Researcher: This site on a DUF6527 family protein from Sphingomonas mixes exposed strand backbone, greasy side chains and charged loops. A binder must cover it without burying polar groups that lack partners. Ours has 86 residues.

Target: MPEGVVTMGYLLVVNARASVPAVLVENLDDAPAGAFEFYTMGRGERTIGGIILKCPCGCGTATAMPFRRASDEDAWPVWSWDGNEQTPTATPSLLIYQLNEAGQIVGEHWHGFLTAGEWRSC

Starting binder: DDELLDEMIEFALREVESLIEYVREDGKFGEIITISVLTDDDLEIYFSLMPEEVKIEFIVRRKGTPERAVVRYDGDTDEWEILSRS

Folding the sequences together gives this model.
């Protein structure tokens, strides 16, 4: 089946001021909400491409944020990263949509900012 | 295998078309959004897109492995390329 959909039958309620630590880890499989790892890319030079992260809401779903690379031109959907590996800041906001089993977006799943090593919902 | 990668790309492109239309109707212009898809084959696809420009960068990986491909698609030219394979 080509559709692998994360169904959200229950959401953890995060208050409007909650912040979730962005913790750099080596393995996301059992990592807590907001944990992240870098992925690298390149065809002769290994450079940081961005991060893969566990959704800050705590659902266990992973997603990714490509970071702007020196080779990138305008108009690509990548985040600007401050270069801090332990306490990263990235702009603009991160908006996560998720699909139901029918392949339809069920609305915003999580929306917020990665600032100085913290995920803050907006 | 090139054949597997082509299948992953075709799947990703099919998934994103209706998602772009939904995001446009939702009025999220000027934002970069990400969408996560998990297939029955333990394939995880993460779309990074700007709906107003039909430009997509997606990361495709198999769950439980360090291997991944980063693919870029330009909807204006209907062209794609592999940026990375590990």

Modeller: All the structures and binding effects here are computed predictions, not measurements.

Researcher: True or false: the binder variant Y46D/I56L is predicted to bind less tightly than the starting design.

Modeller: True, far less tightly, with no reliable placement. Y46 covers target I52, A62, T63 and A64, while I56 only grazes the target. A small, charged aspartate probably suits that largely nonpolar patch poorly.

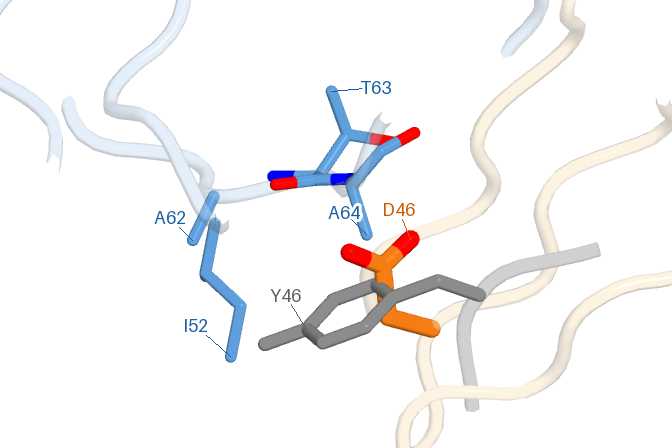
Y46D laid onto the earlier pose by target I52 and A62 to A64, with the old side chain gray, the new orange and the target blue. In every panel, a dashed line is a polar contact in that particular model; the text follows the consensus of the predictions, so the two can differ.

Researcher: Explain what M50F/R72L does to binding.

Modeller: It greatly impairs predicted binding, leaving the pose uncertain. M50 lies against target A75, W76 and P77. R72 touches target W76 and forms a salt bridge with target D72, which leucine cannot do. Either change could be responsible.

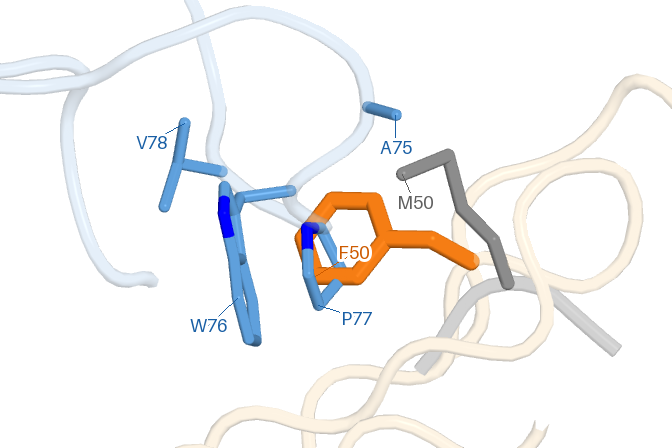
M50F laid onto the earlier pose by target A75, W76 and P77.

Researcher: What's the verdict on L19I/D74S?

Modeller: Unfavourable, with much weaker predicted binding. Residue 19, in the first helix, keeps target I105 but loses L99; residue 74 skims target W76 either way. The pose shifts, costing binder S48 its hydrogen bond to target P77.

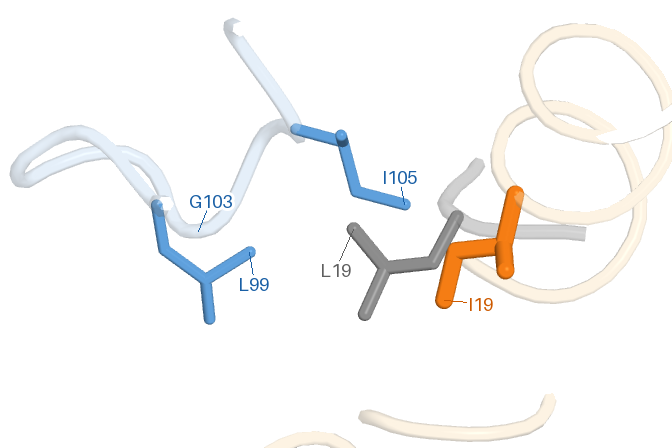
L19I near target L99 and I105.

Researcher: True or false: V70L/S86N is predicted to bind less tightly than the running best.

Modeller: False; it is predicted to bind more tightly and becomes the running best. On the fourth strand, valine touches target Y39, while the longer leucine also reaches M41. Residue 86 makes no lasting contact either way, so extra hydrophobic coverage is the likelier cause.

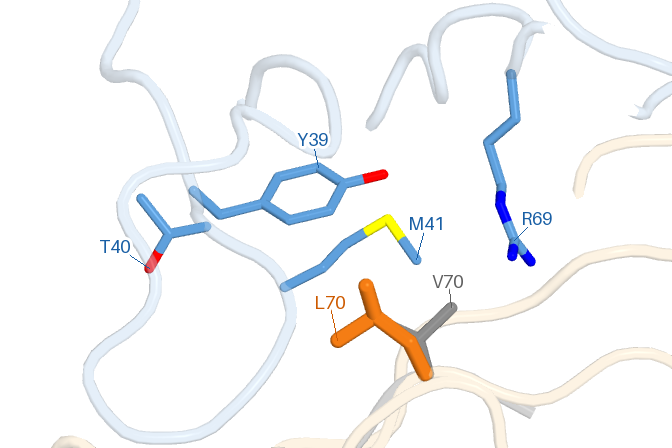
V70L beside target Y39 and M41.

Researcher: Explain what T34F/R72M does.

Modeller: It severely impairs predicted binding, and no dependable pose emerges. T34, on the first strand, pairs its backbone with target L95 and Y97 and hydrogen-bonds to T63. Phenylalanine may crowd that junction, while methionine gives up R72's salt bridge.

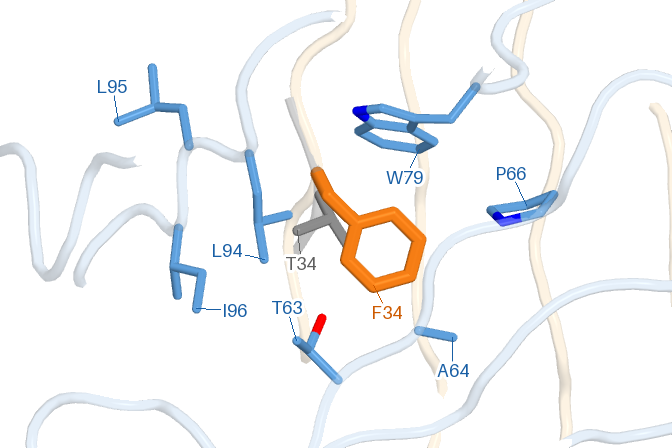
T34F among target T63, L94, L95 and I96.

Researcher: And the verdict on D26Y/E31P?

Modeller: Neutral; predicted binding is about the same. Y26 loses aspartate's hydrogen bond to target Y97. P31 trades hydrogen bonds to target S93 and H111 for contact with P92. These polar contacts seem dispensable, or are offset by gains elsewhere.

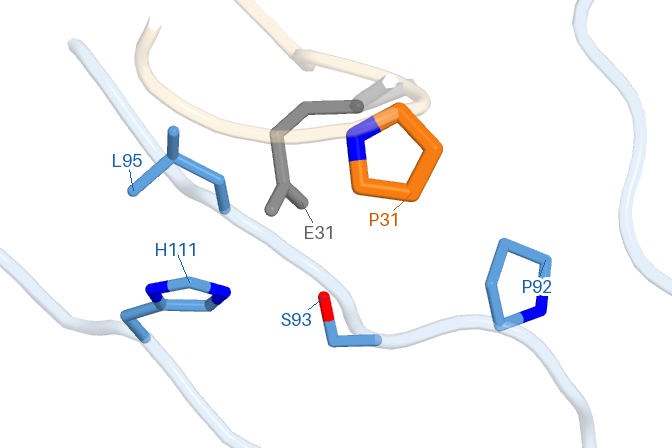
E31P near target P92, S93 and H111.

Researcher: True or false: V23I/S36D should bind less tightly than the running best.

Modeller: True, predicted binding is weaker. Helix residue 23 loses target Y97. Strand residue 36 exchanges hydrogen bonds to target A62 and T63 for ones to Y97 and H109, suggesting the strand sits differently.

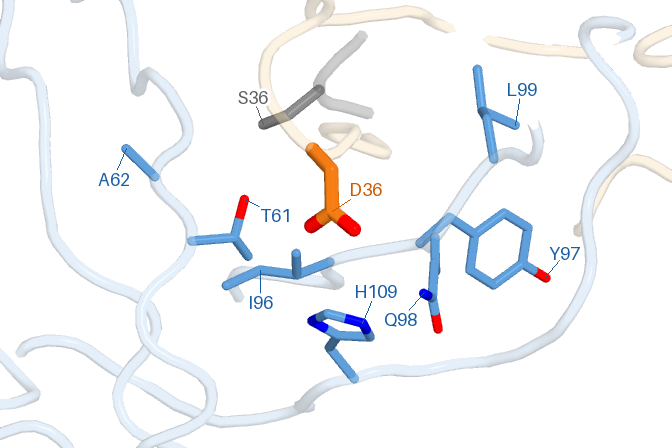
S36D near target A62, Y97 and H109.

Researcher: Explain the effect of I32W/L49K.

Modeller: It greatly impairs predicted binding. I32 nestles among target P77, V78, W79 and P92. Tryptophan keeps those contacts and adds backbone hydrogen bonds, while residue 49 stays peripheral. The contacts don't explain the drop.

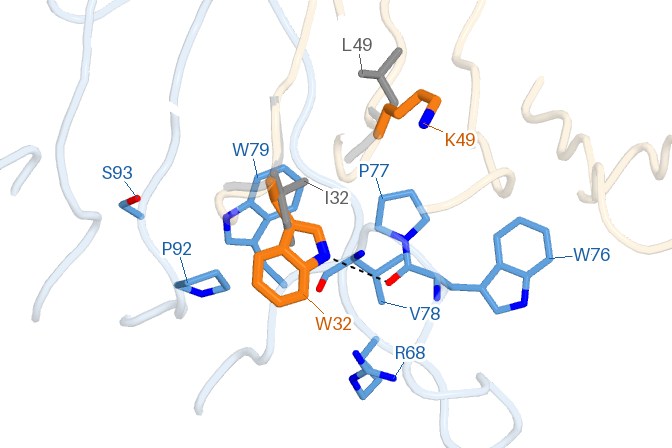
I32W/L49K by target P77, V78, W79 and P92.

Researcher: What's the verdict on I33V/E57K?

Modeller: Neutral, with predicted binding essentially unchanged. Valine keeps isoleucine's contacts with target L95 and Y97. K57 retains target P66, reaches W76 and V78 and forms a salt bridge with D72, without net benefit.

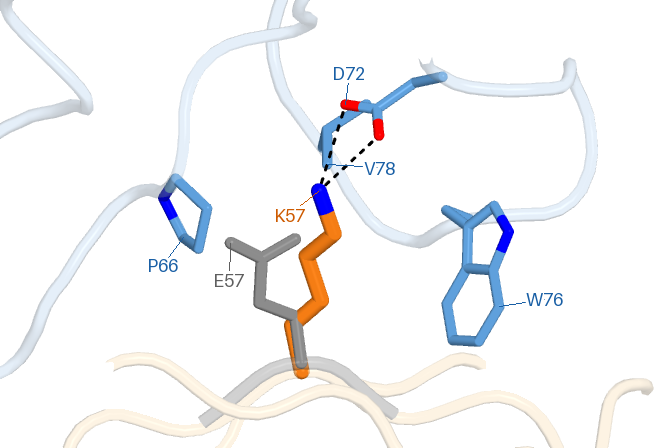
E57K near target P66, D72, W76 and V78.

Researcher: True or false: S48H/M50Y is predicted to bind less tightly than the running best.

Modeller: False; predicted binding improves, and this is the new running best. Histidine gives up serine's hydrogen bond to the backbone of target P77 but rests against P66, P77 and W79. Y50 keeps target A75 and P77, losing W76. Rings plausibly suit these proline surfaces, though neither change is isolated.

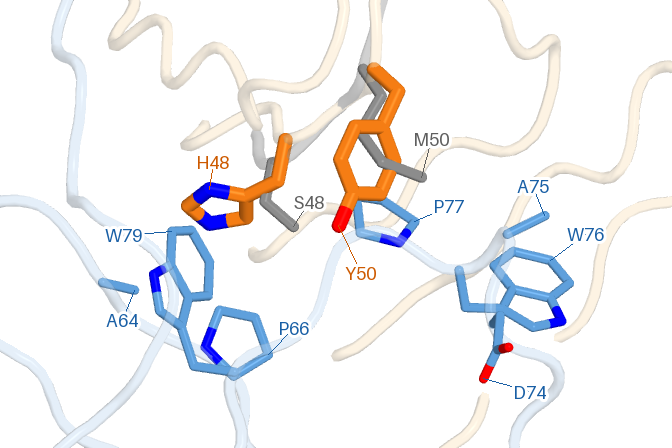
S48H/M50Y by target P66, A75, P77 and W79.

Researcher: Explain what S36L/L38F does.

Modeller: It sharply impairs predicted binding. Leucine cannot make serine's hydrogen bond to target T63 and only brushes T61 and L99. Residue 38 stays clear of the target, so the added bulk buys little contact.

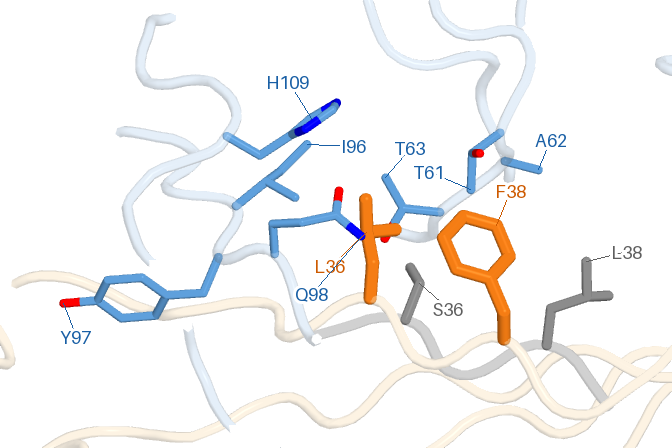
S36L/L38F near target T61 and T63.

Researcher: The verdict on I32G/R72K?

Modeller: Unfavourable, with far weaker predicted binding. Glycine forms backbone hydrogen bonds with target S93 and L95 but vacates the hydrophobic cluster around W79. K72 keeps target W76 but loses the D72 salt bridge. Both losses may matter.

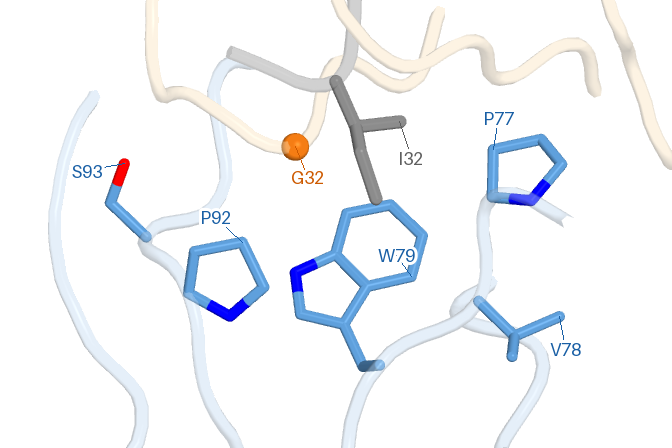
I32G beside target P77, V78, W79 and P92.

Researcher: True or false: Y46V/S84P should bind less tightly than the running best.

Modeller: True, far less tightly in the prediction, which finds no trustworthy pose. Valine is probably too short to replace tyrosine across target A62 to A64. Proline removes a serine that touches target M41 and hydrogen-bonds to the G42 backbone.

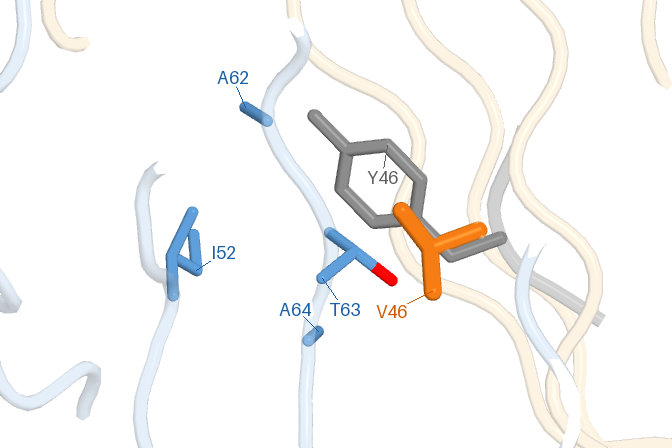
Y46V by target I52, A62, T63 and A64.

Researcher: Explain the effect of K55L/Y73V.

Modeller: It badly impairs predicted binding, and the placement becomes doubtful. K55 lies along target A75 and W76, in an acidic loop that may prefer lysine. Y73 hardly meets the target, but could support the binder's fold.

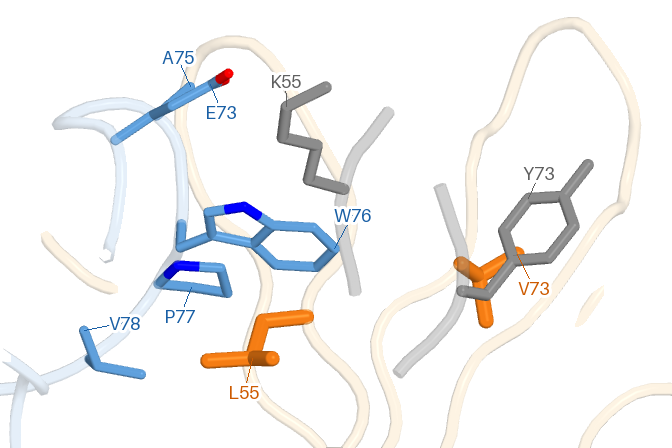
K55L/Y73V laid onto the earlier pose near target E73, A75 and W76.

Researcher: What's the verdict on D26N/I32G?

Modeller: Unfavourable; predicted binding is much weaker. N26 loses the backbone hydrogen bond to target Y97, and G32 again abandons the cluster. Since an earlier variant tolerates losing D26, glycine is the stronger suspect.

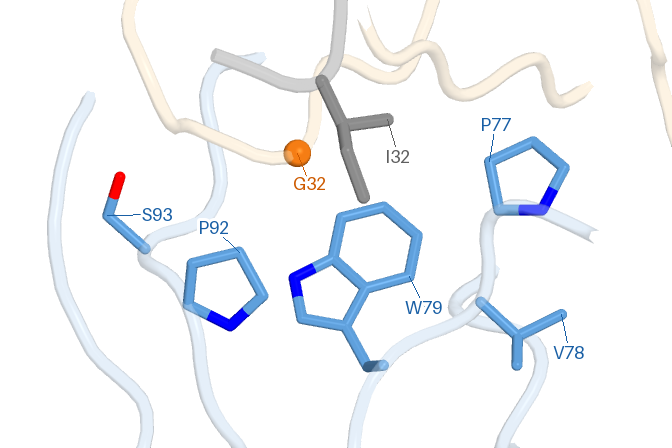
I32G near target P77, V78, W79 and P92.

Researcher: True or false: V23A/L83A is predicted to bind less tightly than the running best.

Modeller: True, by a wide margin, with no convincing pose. V23 only skims target I105, while L83, on the last strand, leans on target M41. Shortening both could cost interface contact or packing within the binder.

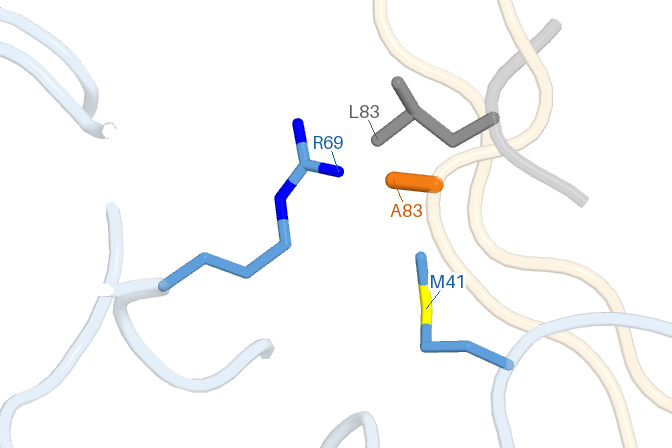
L83A laid onto the earlier pose near target M41.

Researcher: Explain what I32M/L83I does.

Modeller: It strongly impairs predicted binding, although both residues keep their partners. Binder Y50 and E53 lose target A75, and binder D74 loses W76. Side-chain shape may matter, but the cause is unclear.

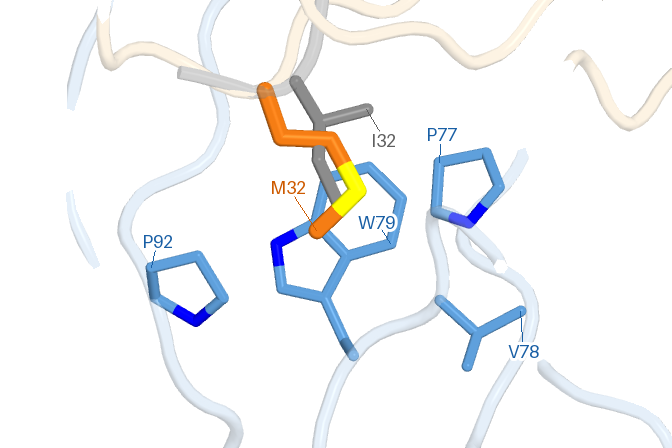
I32M among target P77, V78, W79 and P92.

Researcher: And the verdict on G27A/H48N?

Modeller: Unfavourable, with weaker predicted binding. Loop residue 27 remains marginal to target Y97. N48 keeps target P77 and W79 but loses P66, consistent with histidine's ring spanning this surface better.

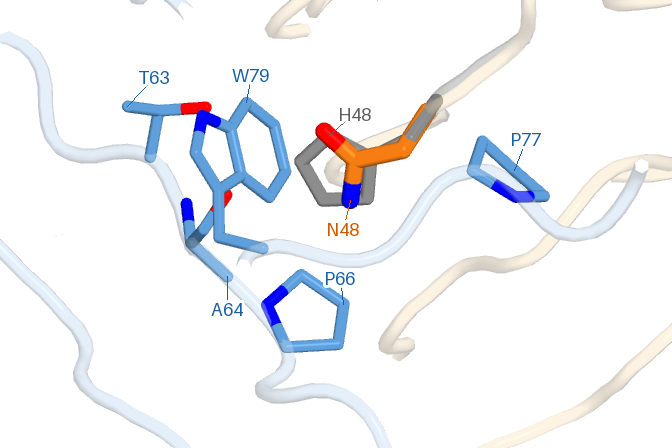
H48N near target P66, P77 and W79.

Researcher: Which design is best overall?

Modeller: The one carrying S48H/M50Y/V70L/S86N. It is predicted to bind far better than the start, with a confidently modelled interface.

Its sequence: DDELLDEMIEFALREVESLIEYVREDGKFGEIITISVLTDDDLEIYFHLYPEEVKIEFIVRRKGTPERALVRYDGDTDEWEILSRN

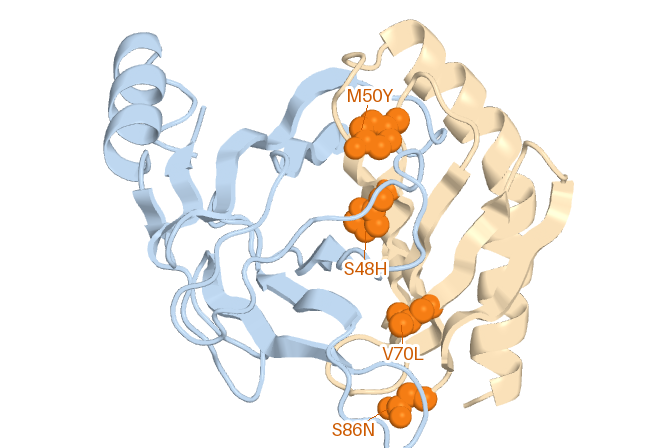
The final complex, with the target pale blue, the binder pale orange and changed side chains as orange spheres.

Researcher: So what does this target want from a binder?

Modeller: The predictions favor a strand paired with target L95 and Y97 through binder T34, with small, polar S36 nearby. They favor isoleucine at 32 in the cluster around target W79, tyrosine at 46 over target A62 to A64, and rings at 48 and 50 against target P77. Leucines at 70 and 83 cover target M41, while K55 and R72 meet the acidic loop around target W76.

They argue against shrinking 32 or 46, adding bulk at 34 or 36, and replacing R72, and even similar hydrophobic residues can fare poorly. Because the changes come in pairs, each of these single-position lessons remains an inference.